Researcher: The target is a periplasmic protein from Campylobacterales, possibly just one domain of it: MVLLFMLIVYVNYVMHFQKDVEKIEKNIVNIEQRILKEEKLFEQRDKFKEINVTKGYTHLFYDGLKHSYSEAMGIFQQDIQLSAKRTNCTIVNTQWQDMPKDKGRGYEVLSLRLILSATPENFVKFQQHMRKKPQLFVFNQLNMVKERRKNLLRISITLFAYRSSENEK

The starting minibinder is: MKKTYKLKLKLKNLDTGEEKEVKLKAENVEELFEKQLKVLEAAASSDDVEITMNDEDTGVIVFLDLKDED

Folding the sequences together gives this model.
């Protein structure tokens, strides 16, 4: 029984997973490479006046015309708090991380260190809720530890978001 | 256009220090979340587990729904 079950699981999951995973890999890598390329192009903007472009991703940034850096960080934290509340995740700690200000690249990086306590299901729902927001969010350094004798994970994440900058000089 | 998502999870037994690697691939984000949940629930059945999750190639996780991109 155990051996047959393991064989069935292997055939059904591994074979189907392998086909699907190849397509996900390409898209994720392409998105990351585009983000990195745009950062490099923004740094070279003073050399090429006509490369002062509104990137295809700037609609996913917090609007720097409407929000200062501190206001954008506050909204970013509110977006996280709302998603955690809506998905029954407990925020244990939130810490703003200072990032270098915009140096001619046309945007600023917003960074928060977040610690959550949540069931596996609610943490997946948290990610789904964050994905559906209009802003670009990047999850970095994601680590989870099972809390003893509870169906809860303690989840540590560095989150990035972006604020557009106006009037680069 | 369909996207391929690729996650790598590292499961560490905190008592023994033994590590196990699980690779997840999916054609869409909903499938990726379903597979992720199954692995997280299985790992969370043990009290002595640490889980690290990253994109397999980039090390960061980006959930962009970019229609007509590429």
């Amino acid at each position: 029984m155990v051996l047959l079950f393991m064989l069935i699981v292997y055939v059904n999951y591994v074979m189907h997973f392998q086909k699907d995973v190849e397509k996900i890999e390409k898209n994720i890598v392409n998105i990351e490479q585009r983000i990195l390329k745009e950062e490099k192009l923004f740094e070279q903007r003073d050399k090429f006046k006509e490369i002062n472009v509104t990137k295809g991703y700037t609609h996913l940034f917090y609007d720097g015309l409407k929000h200062s850096y501190s206001e954008a960080m506050g909204i970013f934290q509110q977006d996280i708090q709302l998603s955690a509340k809506r998905t029954n995740c407990t925020i244990v700690n939130t810490q703003w991380q200072d990032m270098p200000k915009d140096k001619g690249r046309g945007y600023e990086v917003l960074s928060l260190r977040l610690i959550l306590s949540a069931t596996p299901e609610n943490f997946v729902k948290f990610q789904q809720h964050m994905r559906k927001k209009p802003q670009l969010f990047v999850f970095n350094q994601l680590n989870m530890v099972k809390e003893r004798r509870k169906n809860l994970l303690r989840i540590s994440i560095t989150l990035f978001a972006y604020r557009s900058s106006e009037n680069e000089k | 256009m369909k996207k391929t998502y690729k996650l790598k999870l590292k499961l560490k037994n905190l008592d023994t220090g033994e590590e196990k690697e699980v690779k997840l691939k999916a054609e869409n984000v909903e499938e990726l979340f379903e597979k992720q949940l199954k692995v997280l629930e299985a790992a969370a059945s043990s009290d002595d587990v640490e889980i690290t999750m990253n994109d397999e190639d980039t090390g960061v996780i980006v959930f962009l729904d970019l229609k007509d991109e590429d």

Modeller: All structures here, and all verdicts on whether an edit helps, harms or preserves binding, are computed rather than measured.

Researcher: Does the version with E27L and D55E bind better than the start?

Modeller: No, predicted binding declines sharply. Binder position 27 has no steady target contact either way, and the longer Glu55 only grazes target Asn140. The binder shifts, losing backbone hydrogen bonds from its Val49 to target Lys146 and its Ile61 to target Phe139, which may explain the decline.

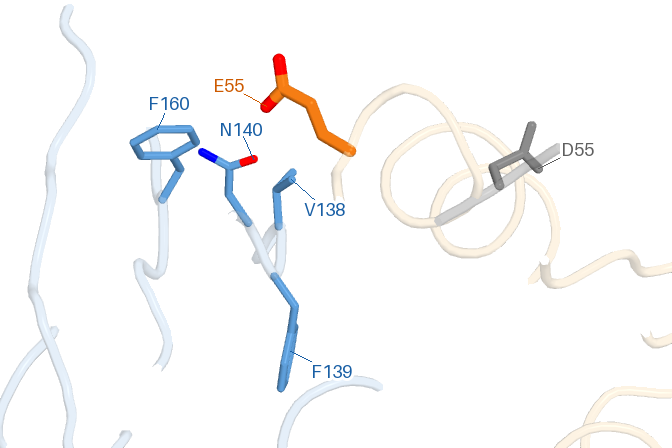
D55E near target Val138, Phe139 and Asn140, with the old side chain gray, the new one orange and target residues blue. Each close-up shows one of several predicted models, with close polar atoms joined by dashes; the description keeps to bonds found in a majority of the models.

Researcher: How would you categorise T52I with D57M?

Modeller: Strongly affinity-reducing, by prediction. Binder Thr52 hydrogen-bonds to target Asn143, which isoleucine's side chain cannot do, while position 57 stays unengaged. The binder also loses Val49's backbone bond and the salt bridge from its Asp48 to target Arg148.

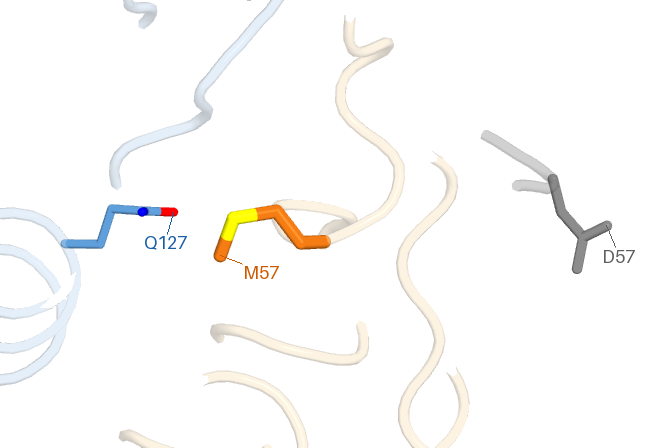
D57M, shown with target Gln127.

Researcher: Do T4P and K35R weaken binding?

Modeller: Yes, they are predicted to. Neither binder position holds a target contact before or after, so the cause is unclear. The binder does move, and its Val60 and Val62 come away from target Val138.

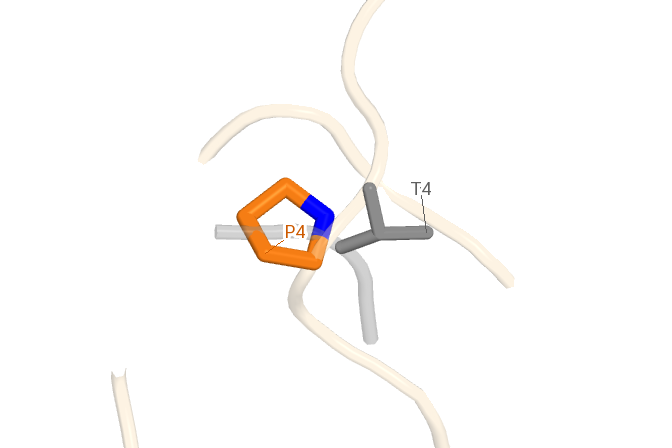
T4P, with no target residue near enough to draw.

Researcher: Is binding impaired by E50Q, V62A and F63L?

Modeller: Yes, modelled binding is impaired. Binder Gln50 keeps glutamate's contacts with target Asn143 and Val145, so the loop edits are likelier causes. The small Ala62 loses target Val138, and Leu63 leaves target Gln127 and Arg131 for Phe137, Val138 and Phe139. The backbone bonds from binder Val49 and Ile61 disappear.

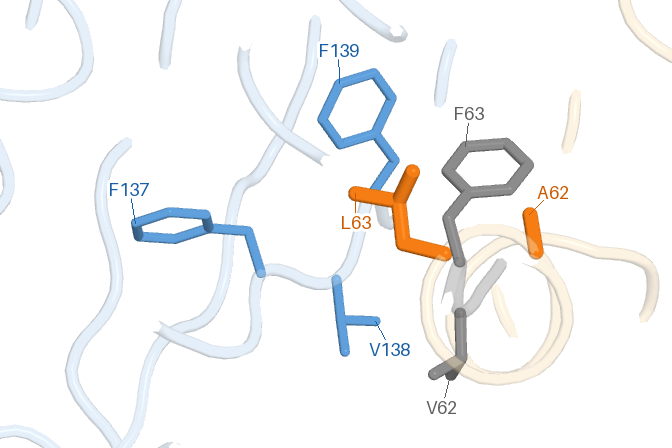
F63L and V62A beside target Phe137, Val138 and Phe139.

Researcher: Do E50Q, T52Q and V60P improve on the best design so far?

Modeller: No, expected binding falls steeply. In the shifted binder, Gln50 has no lasting contact, Gln52 lacks threonine's hydrogen bond to target Asn143, and Pro60 only brushes the strand where valine rested on target Val138 and Asn140. Binder Val49 loses its backbone bond too. No single edit can be blamed.

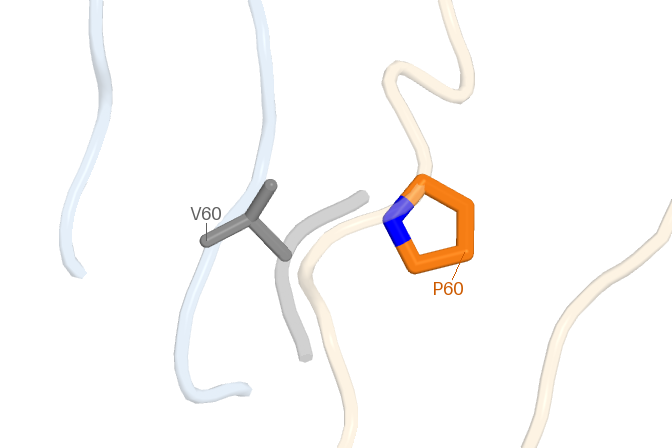
V60P, with no target residue within drawing range.

Researcher: Which category fits T4K with L64A?

Modeller: Roughly affinity-neutral in the prediction. Binder position 4 remains unengaged, and Ala64 gives up most of leucine's contact with target Leu136. Binder Thr52 loses its hydrogen bond, but Phe63 gains a backbone bond to target Phe137, perhaps compensating. Neither edit is kept.

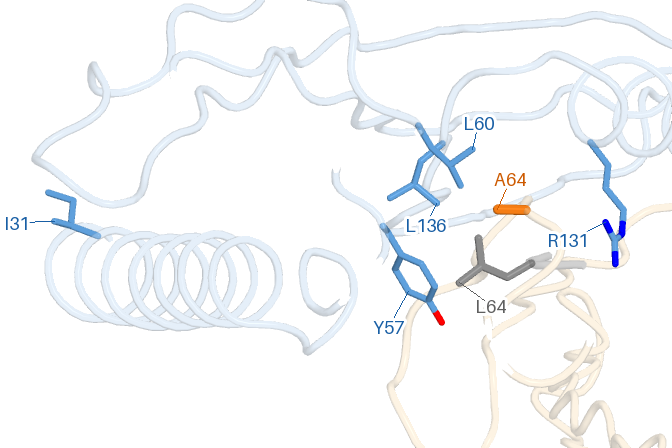
L64A among target Tyr57, Leu60, Arg131 and Leu136.

Researcher: Do K25R and L40Q weaken binding?

Modeller: Yes, a large loss is predicted. Binder position 25 makes no steady contact. Leu40 rests against target Met144; glutamine keeps that contact, reaches target Leu153 and hydrogen-bonds to Pro120's backbone. Yet the binder's Asp48 salt bridge and Val49 backbone bond go. A polar amide may seat the helix poorly on this hydrophobic patch.

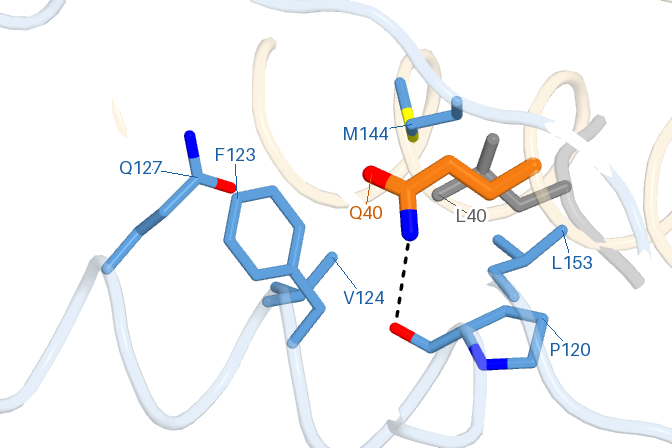
L40Q facing target Pro120, Met144 and Leu153.

Researcher: Is binding impaired by K3V and L64F?

Modeller: Yes, severely, as modelled. Binder Val3 just skims target Arg34. Phe64 retains target Leu136 and adds Leu60, but binder Leu66 leaves target Tyr57, and Val49's backbone bond breaks. Accommodating the rigid ring may displace the binder.

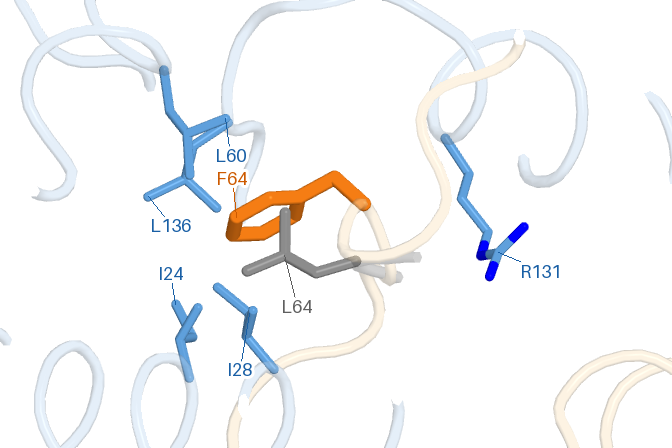
L64F near target Leu60, Arg131 and Leu136.

Researcher: Does the E31Y and E41L version bind better?

Modeller: No, it is predicted to be far worse. Binder Glu31 has no steady target contact, while Glu41 lies against target Pro120. With both helix charges removed, the binder cannot be placed reliably, so contacts offer no explanation.

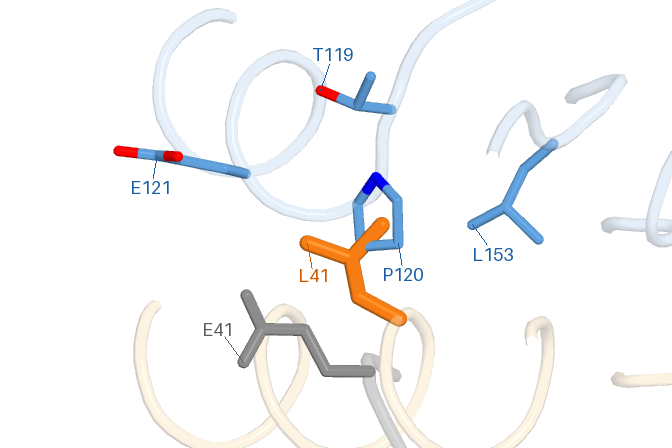
E41L overlaid on the earlier pose, near target Pro120 and Glu121.

Researcher: How would you classify E27Y, E50S and M53A?

Modeller: As strongly reducing computed affinity. Binder Tyr27 stays unengaged, and the short Ser50 loses the hydrogen bond to target Asn143. Ala53 keeps its backbone bond to target Leu142 but lacks methionine's reach to Met144. Trimming these side chains plausibly loosens the strand, and binder Asp48's salt bridge also goes.

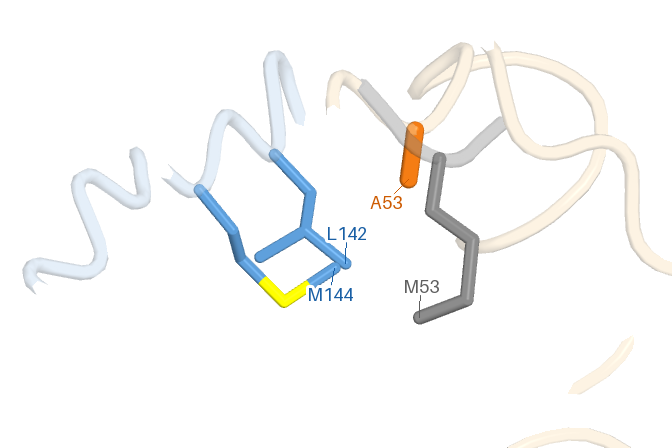
M53A beside target Leu142 and Met144.

Researcher: Do I51W and T52F weaken binding?

Modeller: Yes, greatly, according to the prediction. Binder Ile51 pairs its backbone with target Met144, whereas Trp51 pairs with Lys146. Phe52 lies on target Val145 instead of bonding to Asn143. The bulky rings seem to push the strand out of register.

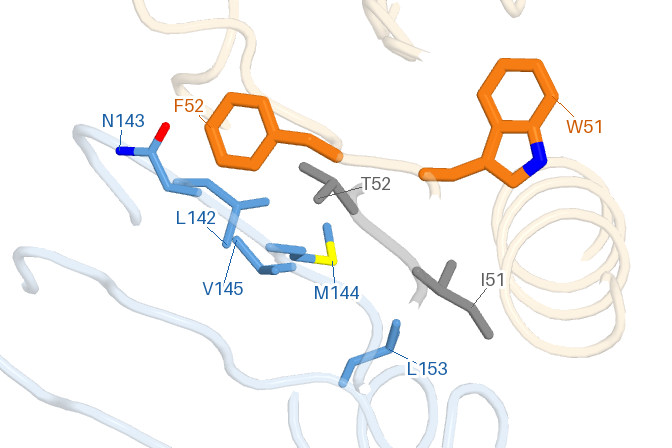
I51W and T52F along target Asn143, Met144 and Val145.

Researcher: Is binding impaired by Y5K and D57W?

Modeller: Yes, it is expected to suffer. Binder position 5 has no stable contact either way. Trp57 gains a hydrophobic contact with target Leu142, apparently too little to offset losing the binder's Asp48 salt bridge and its Val49 and Thr52 hydrogen bonds.

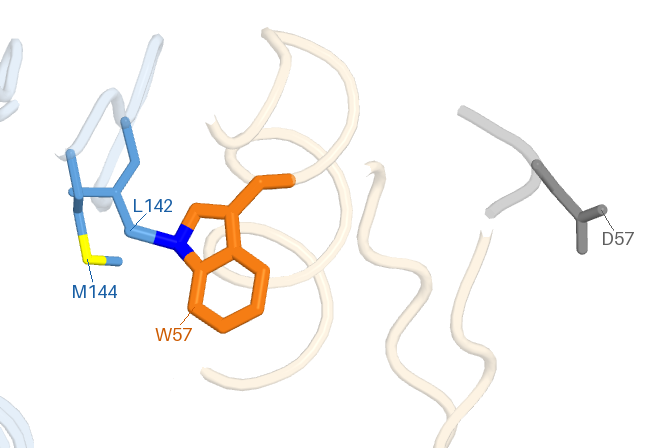
D57W near target Leu142 and Met144.

Researcher: Do L24T, F33H and K35R improve binding?

Modeller: No, predicted binding declines, and the binder docks differently. Its Phe33 spans target Val124, Gln127, Gln128 and Arg131; the smaller, polar histidine hydrogen-bonds to Gln128 and Arg131 but loses Gln127. Binder positions 24 and 35, previously free, now meet target Val29. These new contacts seem a poor trade for the original fit.

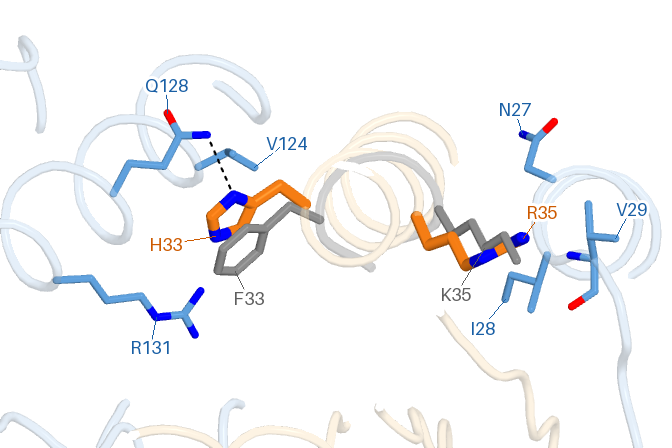
F33H and K35R with target Val29, Val124, Gln128 and Arg131.

Researcher: Where do K23R, A44M and E50Q fall?

Modeller: They are predicted to enhance affinity. Binder Ala44 touches only target Lys146, while the long, flexible Met44 also reaches Pro120, Asn151, Leu152 and Leu153. Binder Arg23 is unengaged and Gln50 keeps glutamate's contacts, so methionine is the likeliest cause, though this step doesn't isolate it. The gain comes despite lost contacts at binder Glu41 and Thr52. All three edits carry forward, and this replaces the start as the best design so far.

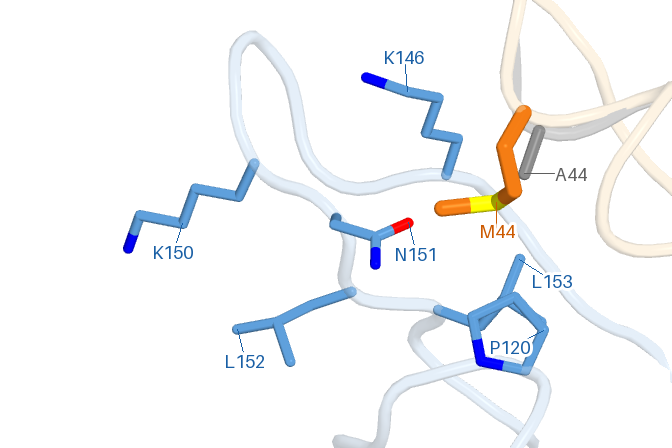
A44M among target Pro120, Lys146, Asn151, Leu152 and Leu153.

Researcher: On that design, do L40G, V62E and L66I weaken binding?

Modeller: Yes, modelled binding weakens. Binder Glu62 adds a salt bridge to target Lys49, and Ile66 extends its contacts beyond target Tyr57. But Gly40 gives up leucine's packing against target Pro120 and Met144, and glycine tends to destabilise helices. That, with binder Val49's lost backbone bond, may outweigh the gains.

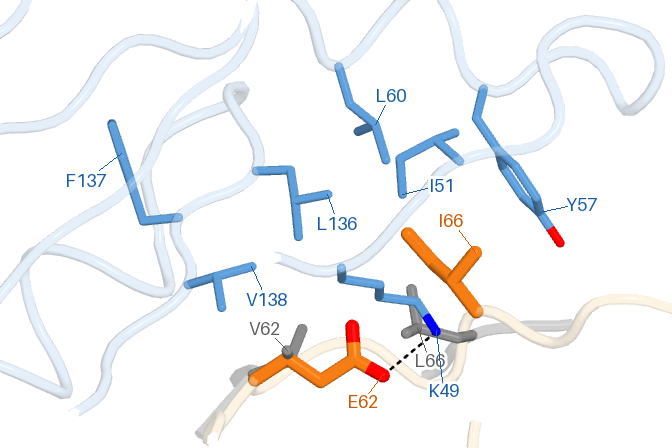
V62E and L66I near target Lys49, Tyr57, Leu136 and Val138.

Researcher: Is binding impaired by S46I and L64Q?

Modeller: Not at all; predicted binding is enhanced. Binder Ser46 only grazes target Lys146, whereas Ile46 hydrogen-bonds to it through the backbone, as Met44 now does, although binder Asp47's salt bridge is lost. Gln64 keeps leucine's contact with target Leu136, adds Leu60, and forms hydrogen bonds with Tyr57 and Gln135's backbone. Glutamine may suit this site by both packing and bonding, but either edit could be responsible. Both are kept.

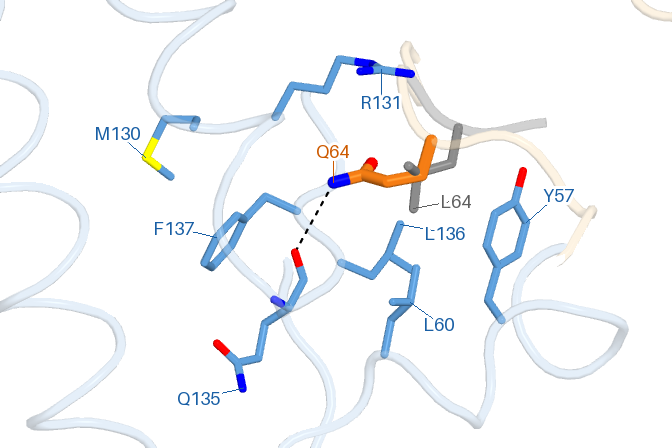
L64Q among target Tyr57, Leu60, Gln135 and Leu136.

Researcher: Do L40R and G59E improve on the best design so far?

Modeller: No, computed binding drops sharply, and no dependable placement emerges. Beforehand, binder Leu40 sits on target Met144 and Gly59 brushes Asn140. A charge on the hydrophobic patch or a less flexible loop could be responsible, but there are no new contacts to judge by.

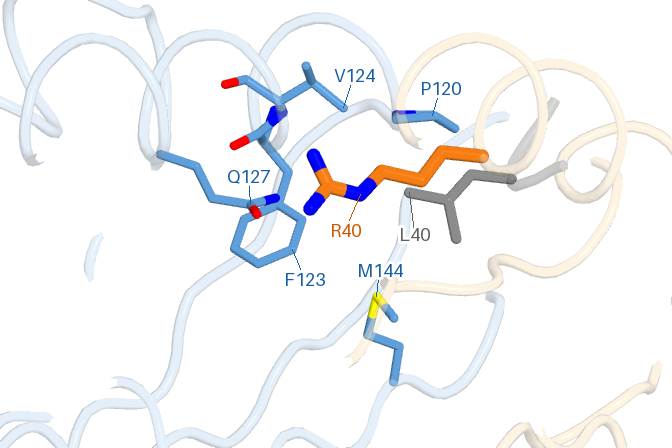
L40R overlaid on the earlier pose, near target Pro120, Phe123 and Met144.

Researcher: How would you categorise K8V, D47P and V60P?

Modeller: About neutral for predicted affinity. Binder position 8 stays unengaged, and position 47 only skims the target either way. Pro60 keeps target Asn140 while trading Phe48 and Val138 for Val53, so proline seems tolerable in this setting. These edits are not kept.

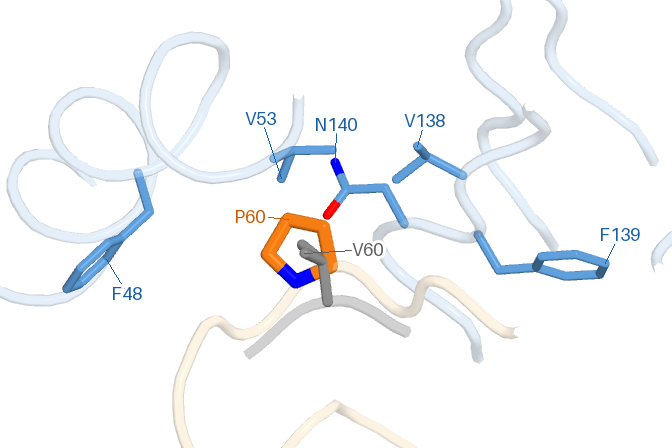
V60P with target Phe48, Val53, Val138 and Asn140.

Researcher: Which design is best overall?

Modeller: The one carrying K23R, A44M, S46I, E50Q and L64Q, which has a confidently modelled interface and is predicted to bind better than the start: MKKTYKLKLKLKNLDTGEEKEVRLKAENVEELFEKQLKVLEAAMSIDDVQITMNDEDTGVIVFQDLKDED

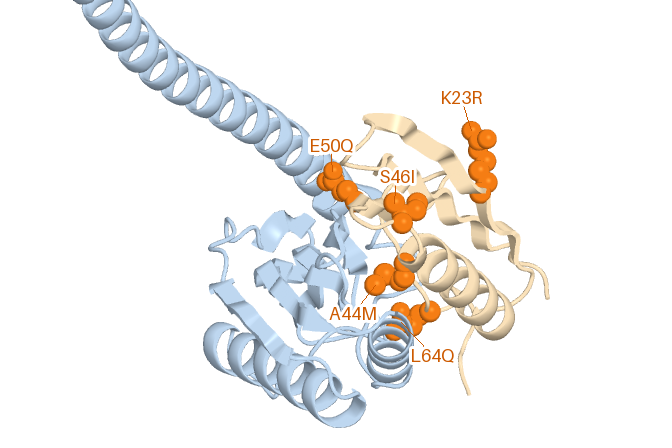
The final complex, with the target pale blue, the binder pale orange and side chains that differ from the start as orange spheres.

Researcher: What does this target want from a binder?

Modeller: The predictions favor backbone pairing, from binder Val49, Ile51, Met53 and Ile61 to target Lys146, Met144, Leu142 and Phe139 respectively. Every step that loses the Val49 bond fares worse. Alongside, they favor binder Asp48 opposite target Arg148, and glutamine or glutamate at binder position 50 to reach target Asn143.

On the binder's helix, they favor hydrophobic side chains: Phe33 and Leu37 over target Val124, Leu40 on target Met144, and Met44 reaching target Pro120 and Leu153. In the binder's tail, they favor Val62 on target Val138, Phe63 by target Arg131, and a flexible, polar Gln64.

They disfavor variants with polar residues or glycine at binder position 40, aromatic bulk at 51, 52 or 64, or shortened side chains at 50 and 53, though each of those edits comes with others. An added side-chain contact does not appear worth disturbing the strand pairing.